Biochemist: The target is a conserved domain protein from Clostridia: MMYDVYRSLEEFIEDLETIREIEFEYNGKDYSLSYFEKVHIAEYDKPETHKEYDTIEEFLNEFKIDGIPIKELATKIKVIFH

The starting antibody Fv is: VH: QVQLQESGPGLVKPSETLSLTCTVSGFPIVLESNHWVRQAPGKGLEWLGVIDAFGDTHYNTPFTSRLTISVDTSKNQFSLKLSSVTAADTAVYYCARGFARHFSHWGQGTLVTVSS VL: EIVLTQSPDFQSVTPKEKVTITCRASQSVSSNLHWYQQKPDQSPKLLIKHANRLQSGIPSRFSGSGSGTDFTLTINSLEAEDAATYYCQQSNSYPLTFGQGTKLEIK

A model of the two together, with the target as the first chain:
């Protein structure tokens, strides 16, 4: 299975700021994450799950998977596309 | 839940402009990139171009002088205009969307015939 | 522009056989290669994304493999409903390009 893993939260943040489009998997679900003026996240191909945040900091603190803030998951997500 | 539907004239005269609209339901158009793909009868798939969430476009090389892709966010639609058409532009035209530049959703396609 | 060359152009197959379709890219596309099925008079349907990730709702008899320049779509036990044309598509760089297609027919 071909995927990358971030070594740190800082690496995740830098990638989101520079690449701006990340597809990742966590716990059997795929996610679409992008950053253009705002941060947008949804489960892959499930637009009803879409959420947006004004800043990366807001996203890191407020977006949760299974009750866990995404900033705590940055080194655990499987990066499929970046 | 996400649906794409192409609309526009099915017959266009040579040298005129082919104009199509894709209406998207179940998803805000500005949240992903929106693509046009065509298929001439009996032939393969040909990517025409894209308009992204910021309104930036990329067109396939043969079409850079004739193709315009645009969005109307108030109607959740994006459109295709192809100028100076010839019989070679006869094809089924698809609108398509997906994250990471692959196409998880397609319209049903609309045949456009270029004929005198 | 990245040219994708599929092999074979067409194949006539007996049900329950294993079918292999290849796609070769003119330069590396990493894992940015996707597979579609198109039946007559229908829109293409995404089968596999990112070389080997099966799309939700696609039967497990379909699988994908490869990276870089050489990719394979496999149907492990062909069913009659699998008669279709198959396309690979790369997303590594603009312009996005498709392979020329592989038509599968039932013997």
């Amino acid at each position: 299975m071909m995927y990358d893993v971030y070594r740190s939260l800082e690496e995740f943040i830098e990638d989101l700021e520079t690449i701006r489009e990340i597809e990742f998997e966590y716990n059997g679900k795929d996610y679409s994450l992008s950053y253009f003026e705002k941060v947008h996240i949804a489960e892959y191909d499930k637009p009803e799950t879409h959420k947006e945040y004004d800043t990366i900091e807001e996203f890191l603190n407020e977006f949760k998977i299974d009750g866990i803030p995404i900033k705590e998951l940055a080194t655990k997500i499987k990066v499929i596309f970046h | 839940q996400v649906q794409l539907q192409e609309s526009g004239p099915g017959l266009v005269k040579p040298s005129e402009t082919l104009s199509l609209t894709c209406t998207v339901s179940g998803f805000p158009i500005v949240l992903e990139s929106n693509h046009w793909v065509r298929q001439a009868p009996g032939k393969g798939l040909e990517w025409l171009g894209v308009i992204d969430a910021f309104g930036d476009t990329h067109y396939n090389t043969p079409f850079t002088s004739r193709l315009t892709i645009s969005v109307d966010t108030s109607k959740n639609q994006f459109s295709l205009k192809l100028s100076s058409v010839t019989a070679a532009d006869t094809a089924v035209y698809y609108c398509a969307r997906g994250f990471a530049r692959h196409f998880s959703h397609w319209g049903q396609g609309t045949l456009v015939t270029v004929s005198s | 522009e990245i040219v994708l060359t599929q092999s074979p152009d067409f194949q006539s197959v007996t049900p329950k056989e294993k079918v292999t379709i290849t796609c070769r890219a003119s330069q590396s596309v990493s894992s940015n290669l996707h597979w579609y099925q198109q039946k007559p008079d229908q829109s293409p349907k995404l089968l596999i994304k990112h070389a080997n990730r099966l799309q939700s709702g696609i039967p497990s008899r379909f699988s994908g493999s490869g990276s870089g320049t050489d990719f394979t779509l496999t149907i492990n036990s062909l069913e009659a409903e699998d008669a279709a044309t198959y396309y690979c598509q790369q997303s590594n760089s603009y312009p996005l390009t498709f392979g020329q297609g592989t038509k599968l027919e039932i013997k």

Structural biologist: All the structures and binding outcomes here are computational estimates, and none has been measured.

Biochemist: Let's number each chain sequentially, with H: for heavy, L: for light and no prefix for the target. What does H:S104Y in CDR-H3 do?

Structural biologist: It is predicted to be tolerated, leaving binding about the same. The serine only grazes Y44 and D45 in a target loop, whereas tyrosine rests against both. The extra contact brings no clear benefit, so the starting sequence remains the working design.

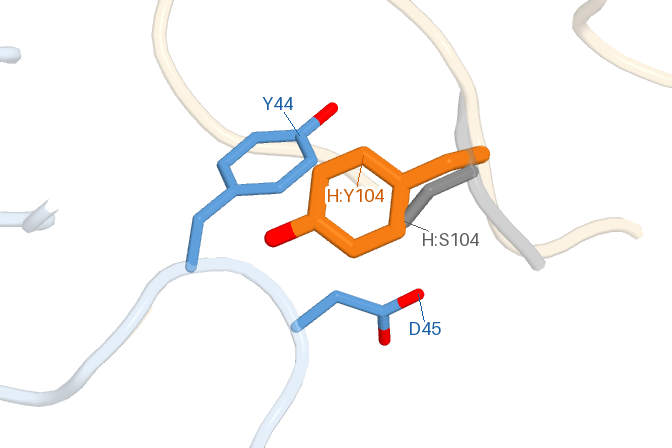
H:S104Y is shown beside Y44 and D45, with the old side chain gray, the new one orange and target residues blue. Here and below, any dashes link polar atoms that lie close in one sampled model; some don't hold up in repeat predictions, and the text doesn't count them.

Biochemist: What about H:F27N, in CDR-H1?

Structural biologist: That mutation is predicted to be advantageous, and it enters the working design. Both phenylalanine and asparagine lie against P47, so the contacts don't explain the gain. Possibly a bulky aromatic ring is awkward here.

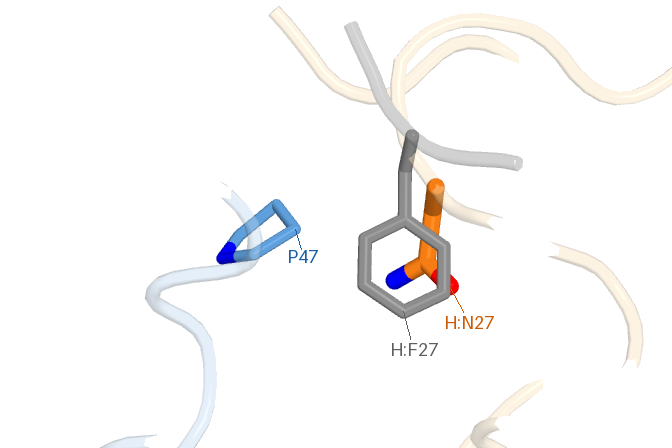
H:F27N appears next to target P47.

Biochemist: How does H:H102T in CDR-H3 fare?

Structural biologist: It is predicted to be damaging. Histidine sits against Y44 and hydrogen-bonds to it, while the threonine cannot be placed reliably. A short, branched side chain probably cannot supply the ring's combination of reach, flat surface and polar atoms. Histidine stays.

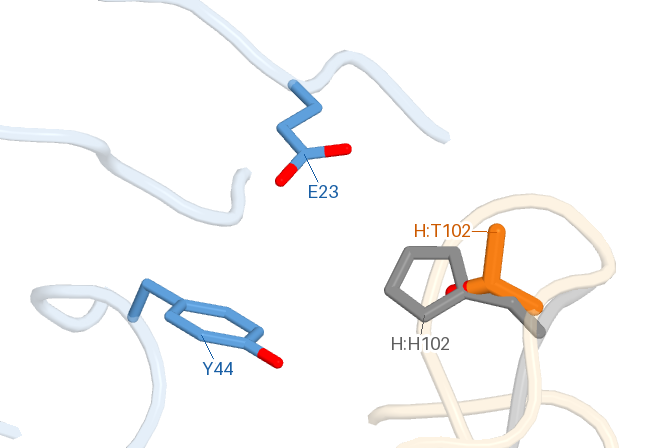
H:H102T is drawn with target E23 and Y44.

Biochemist: And H:L31S, in CDR-H1?

Structural biologist: The prediction is that it is damaging. Leucine meets the target's H40 and H50. Serine keeps H40 and adds a backbone hydrogen bond to S34, but loses H50, and H:N27 comes away from P47. The new bond apparently doesn't repay the lost packing, so leucine is kept.

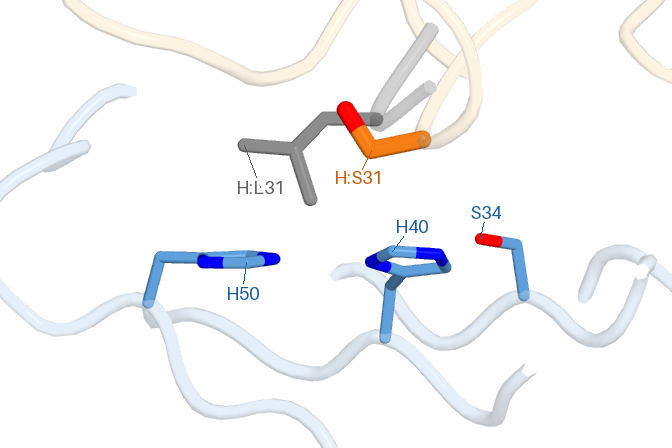
H:L31S is shown among target S34, H40 and H50.

Biochemist: What happens with H:F99Y in CDR-H3?

Structural biologist: This is predicted to be severely damaging. Phenylalanine nestles against the target's strands, contacting E21, I22 and E23 along with S32, L33 and S34. The tyrosine mutant has no dependable modelled arrangement, so I can only infer that this snug site lacks room, or a bonding partner, for the added hydroxyl.

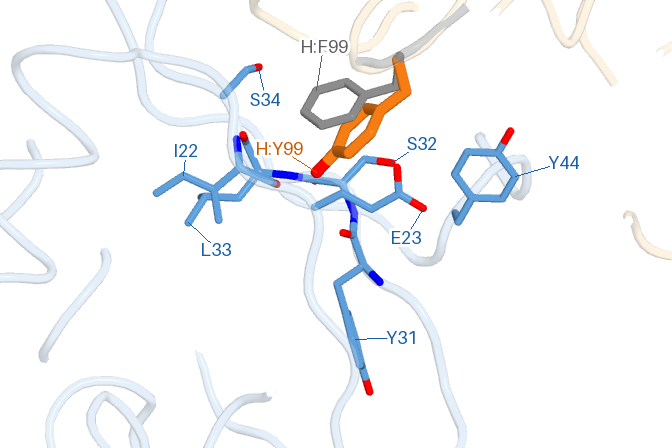
The H:F99Y mutant is laid onto the earlier design's pose, with target I22, E23, Y31, S32, L33, S34 and Y44.

Biochemist: And glutamine there, H:F99Q?

Structural biologist: It is predicted to be damaging too, though less drastically. Its position is uncertain, so I can't say which strand contacts survive. A flexible polar amide is plausibly a poor replacement for a flat hydrophobic ring.

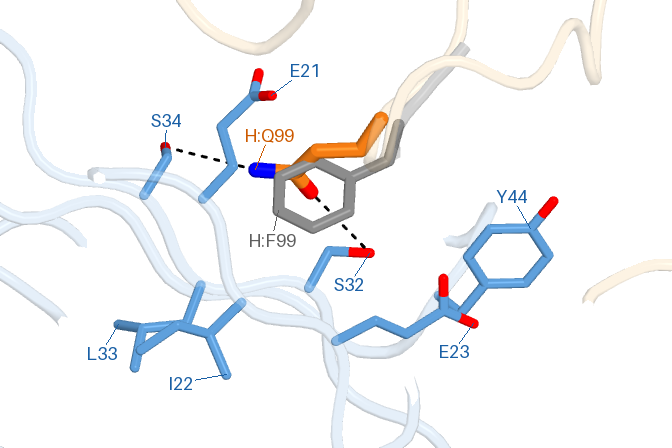
H:F99Q is shown with target E21 to E23, S32 to S34 and Y44.

Biochemist: How about valine, H:F99V?

Structural biologist: Valine is also predicted to be damaging. Of phenylalanine's partners it keeps only S32, while picking up Y44. It seems too short to span the strands, which suggests that being hydrophobic is not enough.

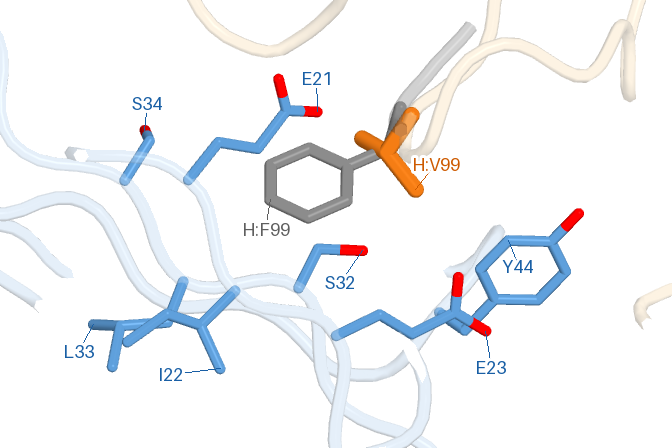
H:F99V appears beside target E21 to E23, S32 to S34 and Y44.

Biochemist: What does leucine give, in H:F99L?

Structural biologist: Another mutation predicted to be damaging. Leucine holds E21, S32 and L33 but misses I22, E23 and S34. Elsewhere, H:L31 gains a backbone hydrogen bond to S34, H:D52 meets F36 and L:Q55 meets Y44, while H:N27 leaves P47. These adjustments apparently cannot replace the ring's broad coverage, and the working design keeps phenylalanine.

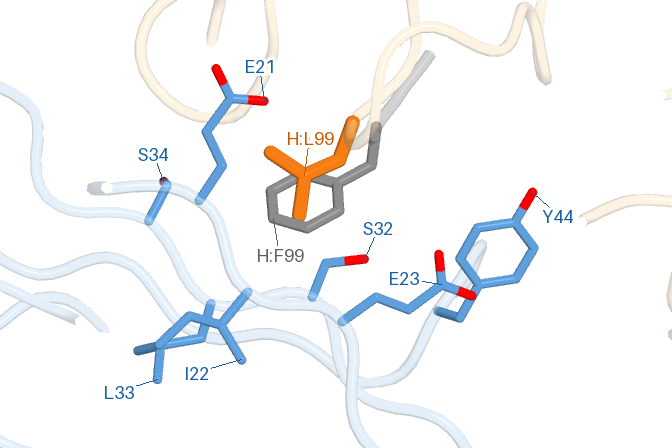
H:F99L is drawn against target E21 to E23, S32 to S34 and Y44.

Biochemist: On the light chain, what does L:N52Y in CDR-L2 do?

Structural biologist: It is predicted to be tolerated, with essentially no change. Asparagine has no consistent partner on the target, and tyrosine reaches M2 near the N-terminus. Such a peripheral contact may be worth little, and the mutation is not carried forward.

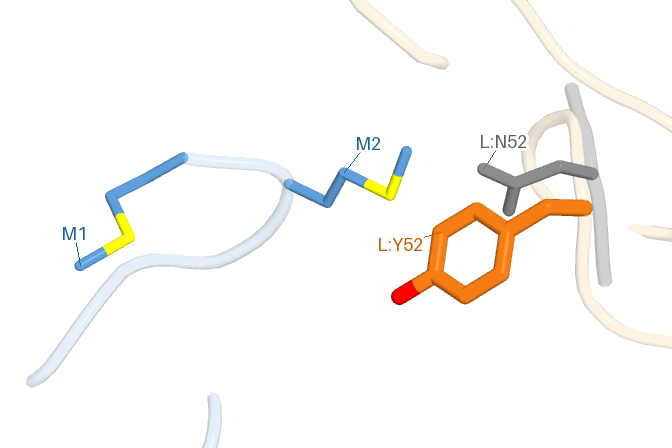
L:N52Y is shown near target M1 and M2.

Biochemist: Back in CDR-H3, what about H:S104G?

Structural biologist: Glycine is predicted to be tolerated, making no real difference. Serine's faint contact with Y44 and D45 becomes a faint contact with Y44 alone. Since tyrosine is also neutral, size seems to matter little here. Serine remains.

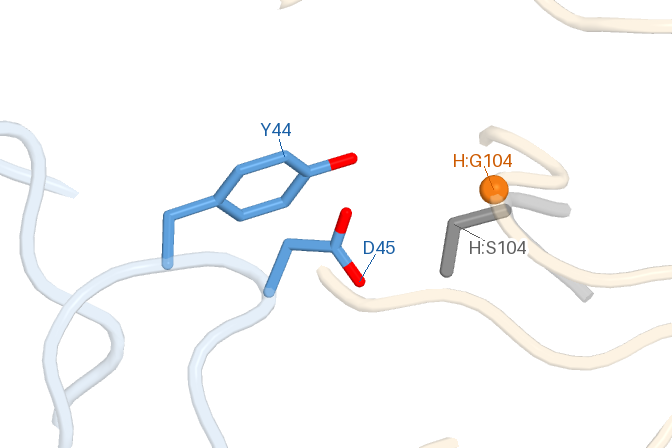
H:S104G appears with target Y44 and D45.

Biochemist: How does H:A53L in CDR-H2 compare with the working design?

Structural biologist: It is predicted to be strongly advantageous, and this mutant becomes the working design. Alanine just brushes F36, whereas leucine settles against E21. Glutamate has a hydrocarbon stem beneath its charge, and leucine's reach to that surface may explain the gain. In addition, H:H105 now presses against D45, although L:R53 comes close to the similarly charged K78.

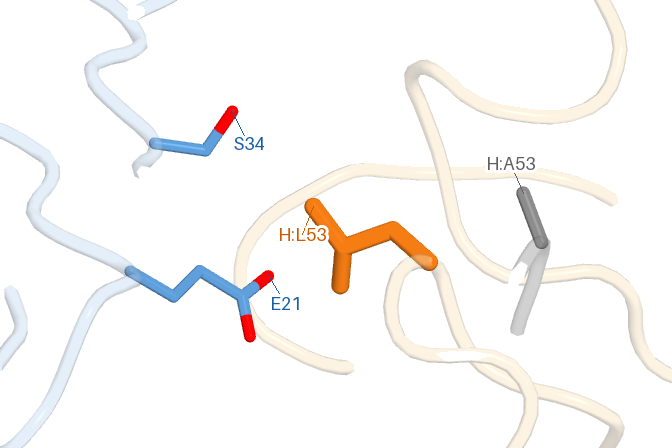
H:A53L is shown with target E21 and S34, the old binder laid onto the new pose.

Biochemist: What if CDR-H3 takes an aspartate, H:S104D?

Structural biologist: That is predicted to be damaging. Unlike the loosely engaged serine, aspartate lies against Y44 and hydrogen-bonds to it, as L:Q55 now does. But H:H102 loses its bond to Y44, H:H105 its packing against D45, and H:V2 its contact with P47. With tyrosine and glycine both tolerated, I suspect that a negative charge near D45 unsettles this region. Serine stays.

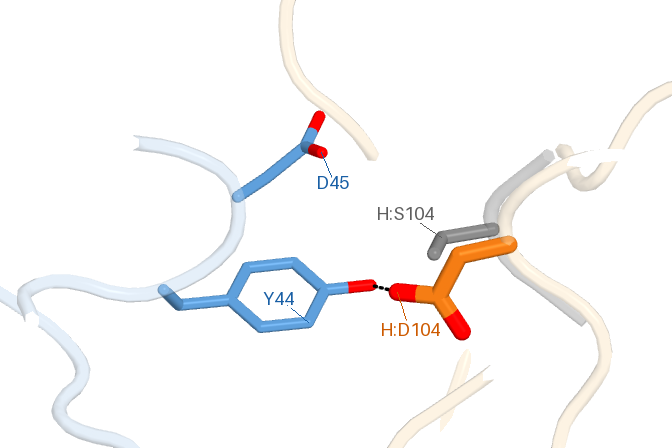
H:S104D is drawn beside target Y44 and D45.

Biochemist: And L:S91G, in CDR-L3?

Structural biologist: Predicted to be advantageous, it joins the working design. Serine makes no persistent target contact, glycine only skims F81, and a hydrogen bond from L:Q55 to D45 disappears. Those contacts don't account for the improvement, though glycine might give neighbouring loops room to settle.

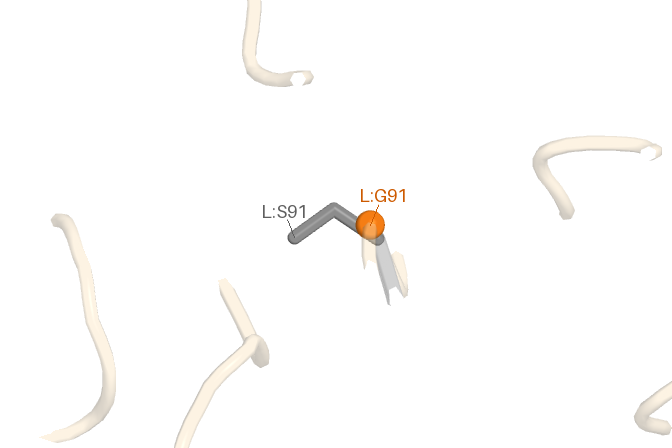
L:S91G is shown with no target residue close enough to be drawn.

Biochemist: What comes of L:H50L in CDR-L2?

Structural biologist: The mutation is predicted to be damaging. Histidine hydrogen-bonds to E23 while leaning on I80 and F81, and leucine retains only I80. A close approach between the negative H:E32 and D45 also goes, apparently without compensating. This spot seems to suit a ring that can both pack and bond, so histidine is retained.

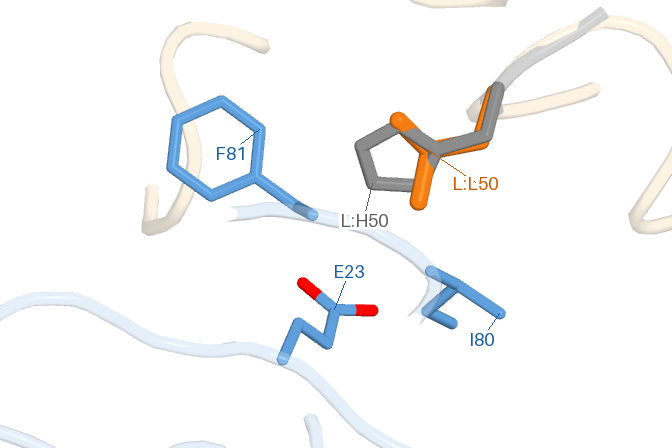
L:H50L appears with target E23, I80 and F81.

Biochemist: How does H:F99L behave in the present working design?

Structural biologist: Here too it is predicted to be damaging. Phenylalanine's broad strand contacts shrink to glancing ones with E21 and S32, although H:E32 again moves clear of D45. The mutations adopted in between don't appear to make the ring dispensable, so it stays.

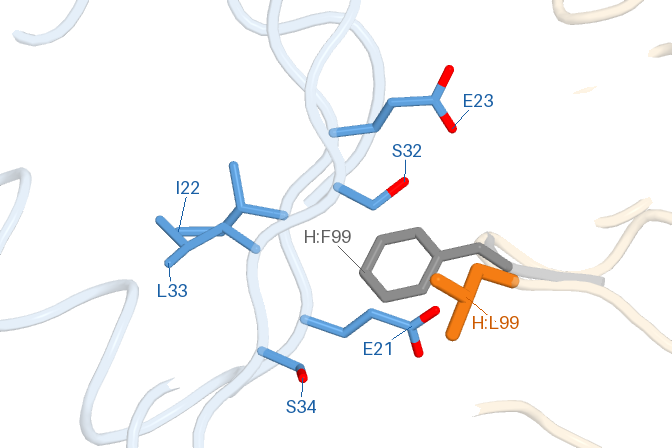
H:F99L is shown with target E21 to E23 and S32 to S34.

Biochemist: What about H:N27M in CDR-H1?

Structural biologist: Methionine is predicted to be tolerated, on a par with asparagine, which remains in place. Both touch P47. That suggests the earlier gain here owes more to removing phenylalanine than to asparagine's polarity.

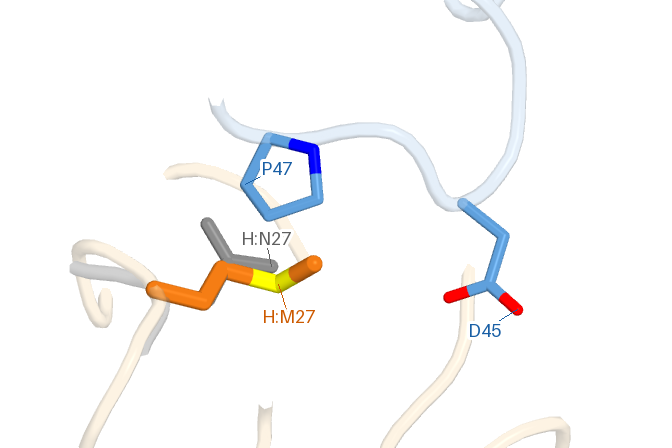
H:N27M is drawn near target D45 and P47.

Biochemist: And the framework mutation L:K49M?

Structural biologist: It is predicted to be damaging. Lysine forms salt bridges with E23 and D30 and lies along Y44. Methionine, similar in shape but uncharged, keeps only the Y44 contact. L:Q55 gains a hydrogen bond to Y44 and H:E32 separates from D45, but the lost salt bridges probably count for more. Lysine is kept.

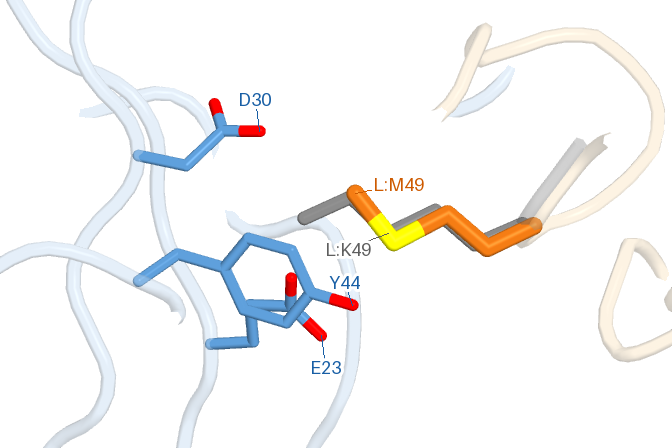
L:K49M is shown among target E23, D30 and Y44.

Biochemist: What does H:F54E do in CDR-H2?

Structural biologist: It is predicted to be very damaging and is not adopted. Phenylalanine contacts R20 and F36, while glutamate keeps only F36, which H:L53 now touches too. No salt bridge with R20 appears. An aromatic face likely suits the arginine and the target's ring far better than a carboxylate that prefers water.

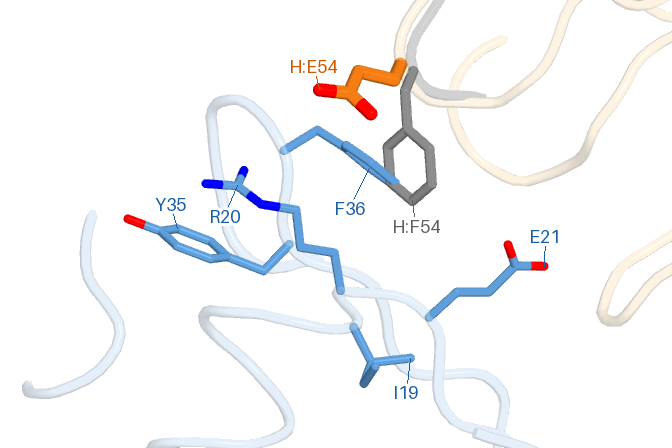
H:F54E appears with target I19, R20, E21, Y35 and F36.

Biochemist: Which design comes out best overall?

Structural biologist: The one carrying H:F27N, H:A53L and L:S91G. It is predicted to bind far better than the start, with a confidently modelled interface. Its sequence is: VH: QVQLQESGPGLVKPSETLSLTCTVSGNPIVLESNHWVRQAPGKGLEWLGVIDLFGDTHYNTPFTSRLTISVDTSKNQFSLKLSSVTAADTAVYYCARGFARHFSHWGQGTLVTVSS VL: EIVLTQSPDFQSVTPKEKVTITCRASQSVSSNLHWYQQKPDQSPKLLIKHANRLQSGIPSRFSGSGSGTDFTLTINSLEAEDAATYYCQQGNSYPLTFGQGTKLEIK

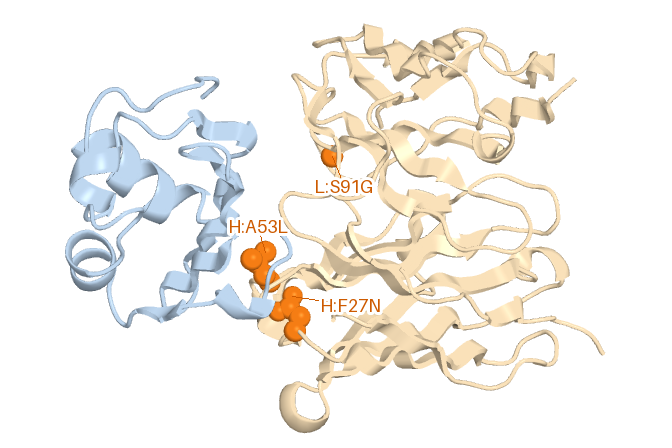
The whole final complex is shown with the target pale blue, the binder pale orange and the side chains that differ from the start as orange spheres.

Biochemist: So what does this target want from a binder?

Structural biologist: The predictions favor hydrophobic side chains of the proper shape on and beside its strands: phenylalanine at H:99 across E21 to E23 and S32 to S34, leucine at H:53 against E21, and phenylalanine at H:54 against R20 and F36. They favor histidines where packing and hydrogen bonding go together, with H:H102 at Y44 and L:H50 at E23, I80 and F81. They also favor positive charge at L:49, facing E23 and D30. L:R53 makes similar modelled salt bridges with E25 and D30, though no mutant tests them.

Glycine is preferred to serine at L:91, and asparagine or methionine suits H:27, while extra contact from tyrosine at H:104 or L:52 brings no predicted gain. The predictions argue against acidic residues at H:54 or H:104, against shrinking H:L31 to serine, and against every replacement examined for H:F99, especially tyrosine, which differs by just a hydroxyl.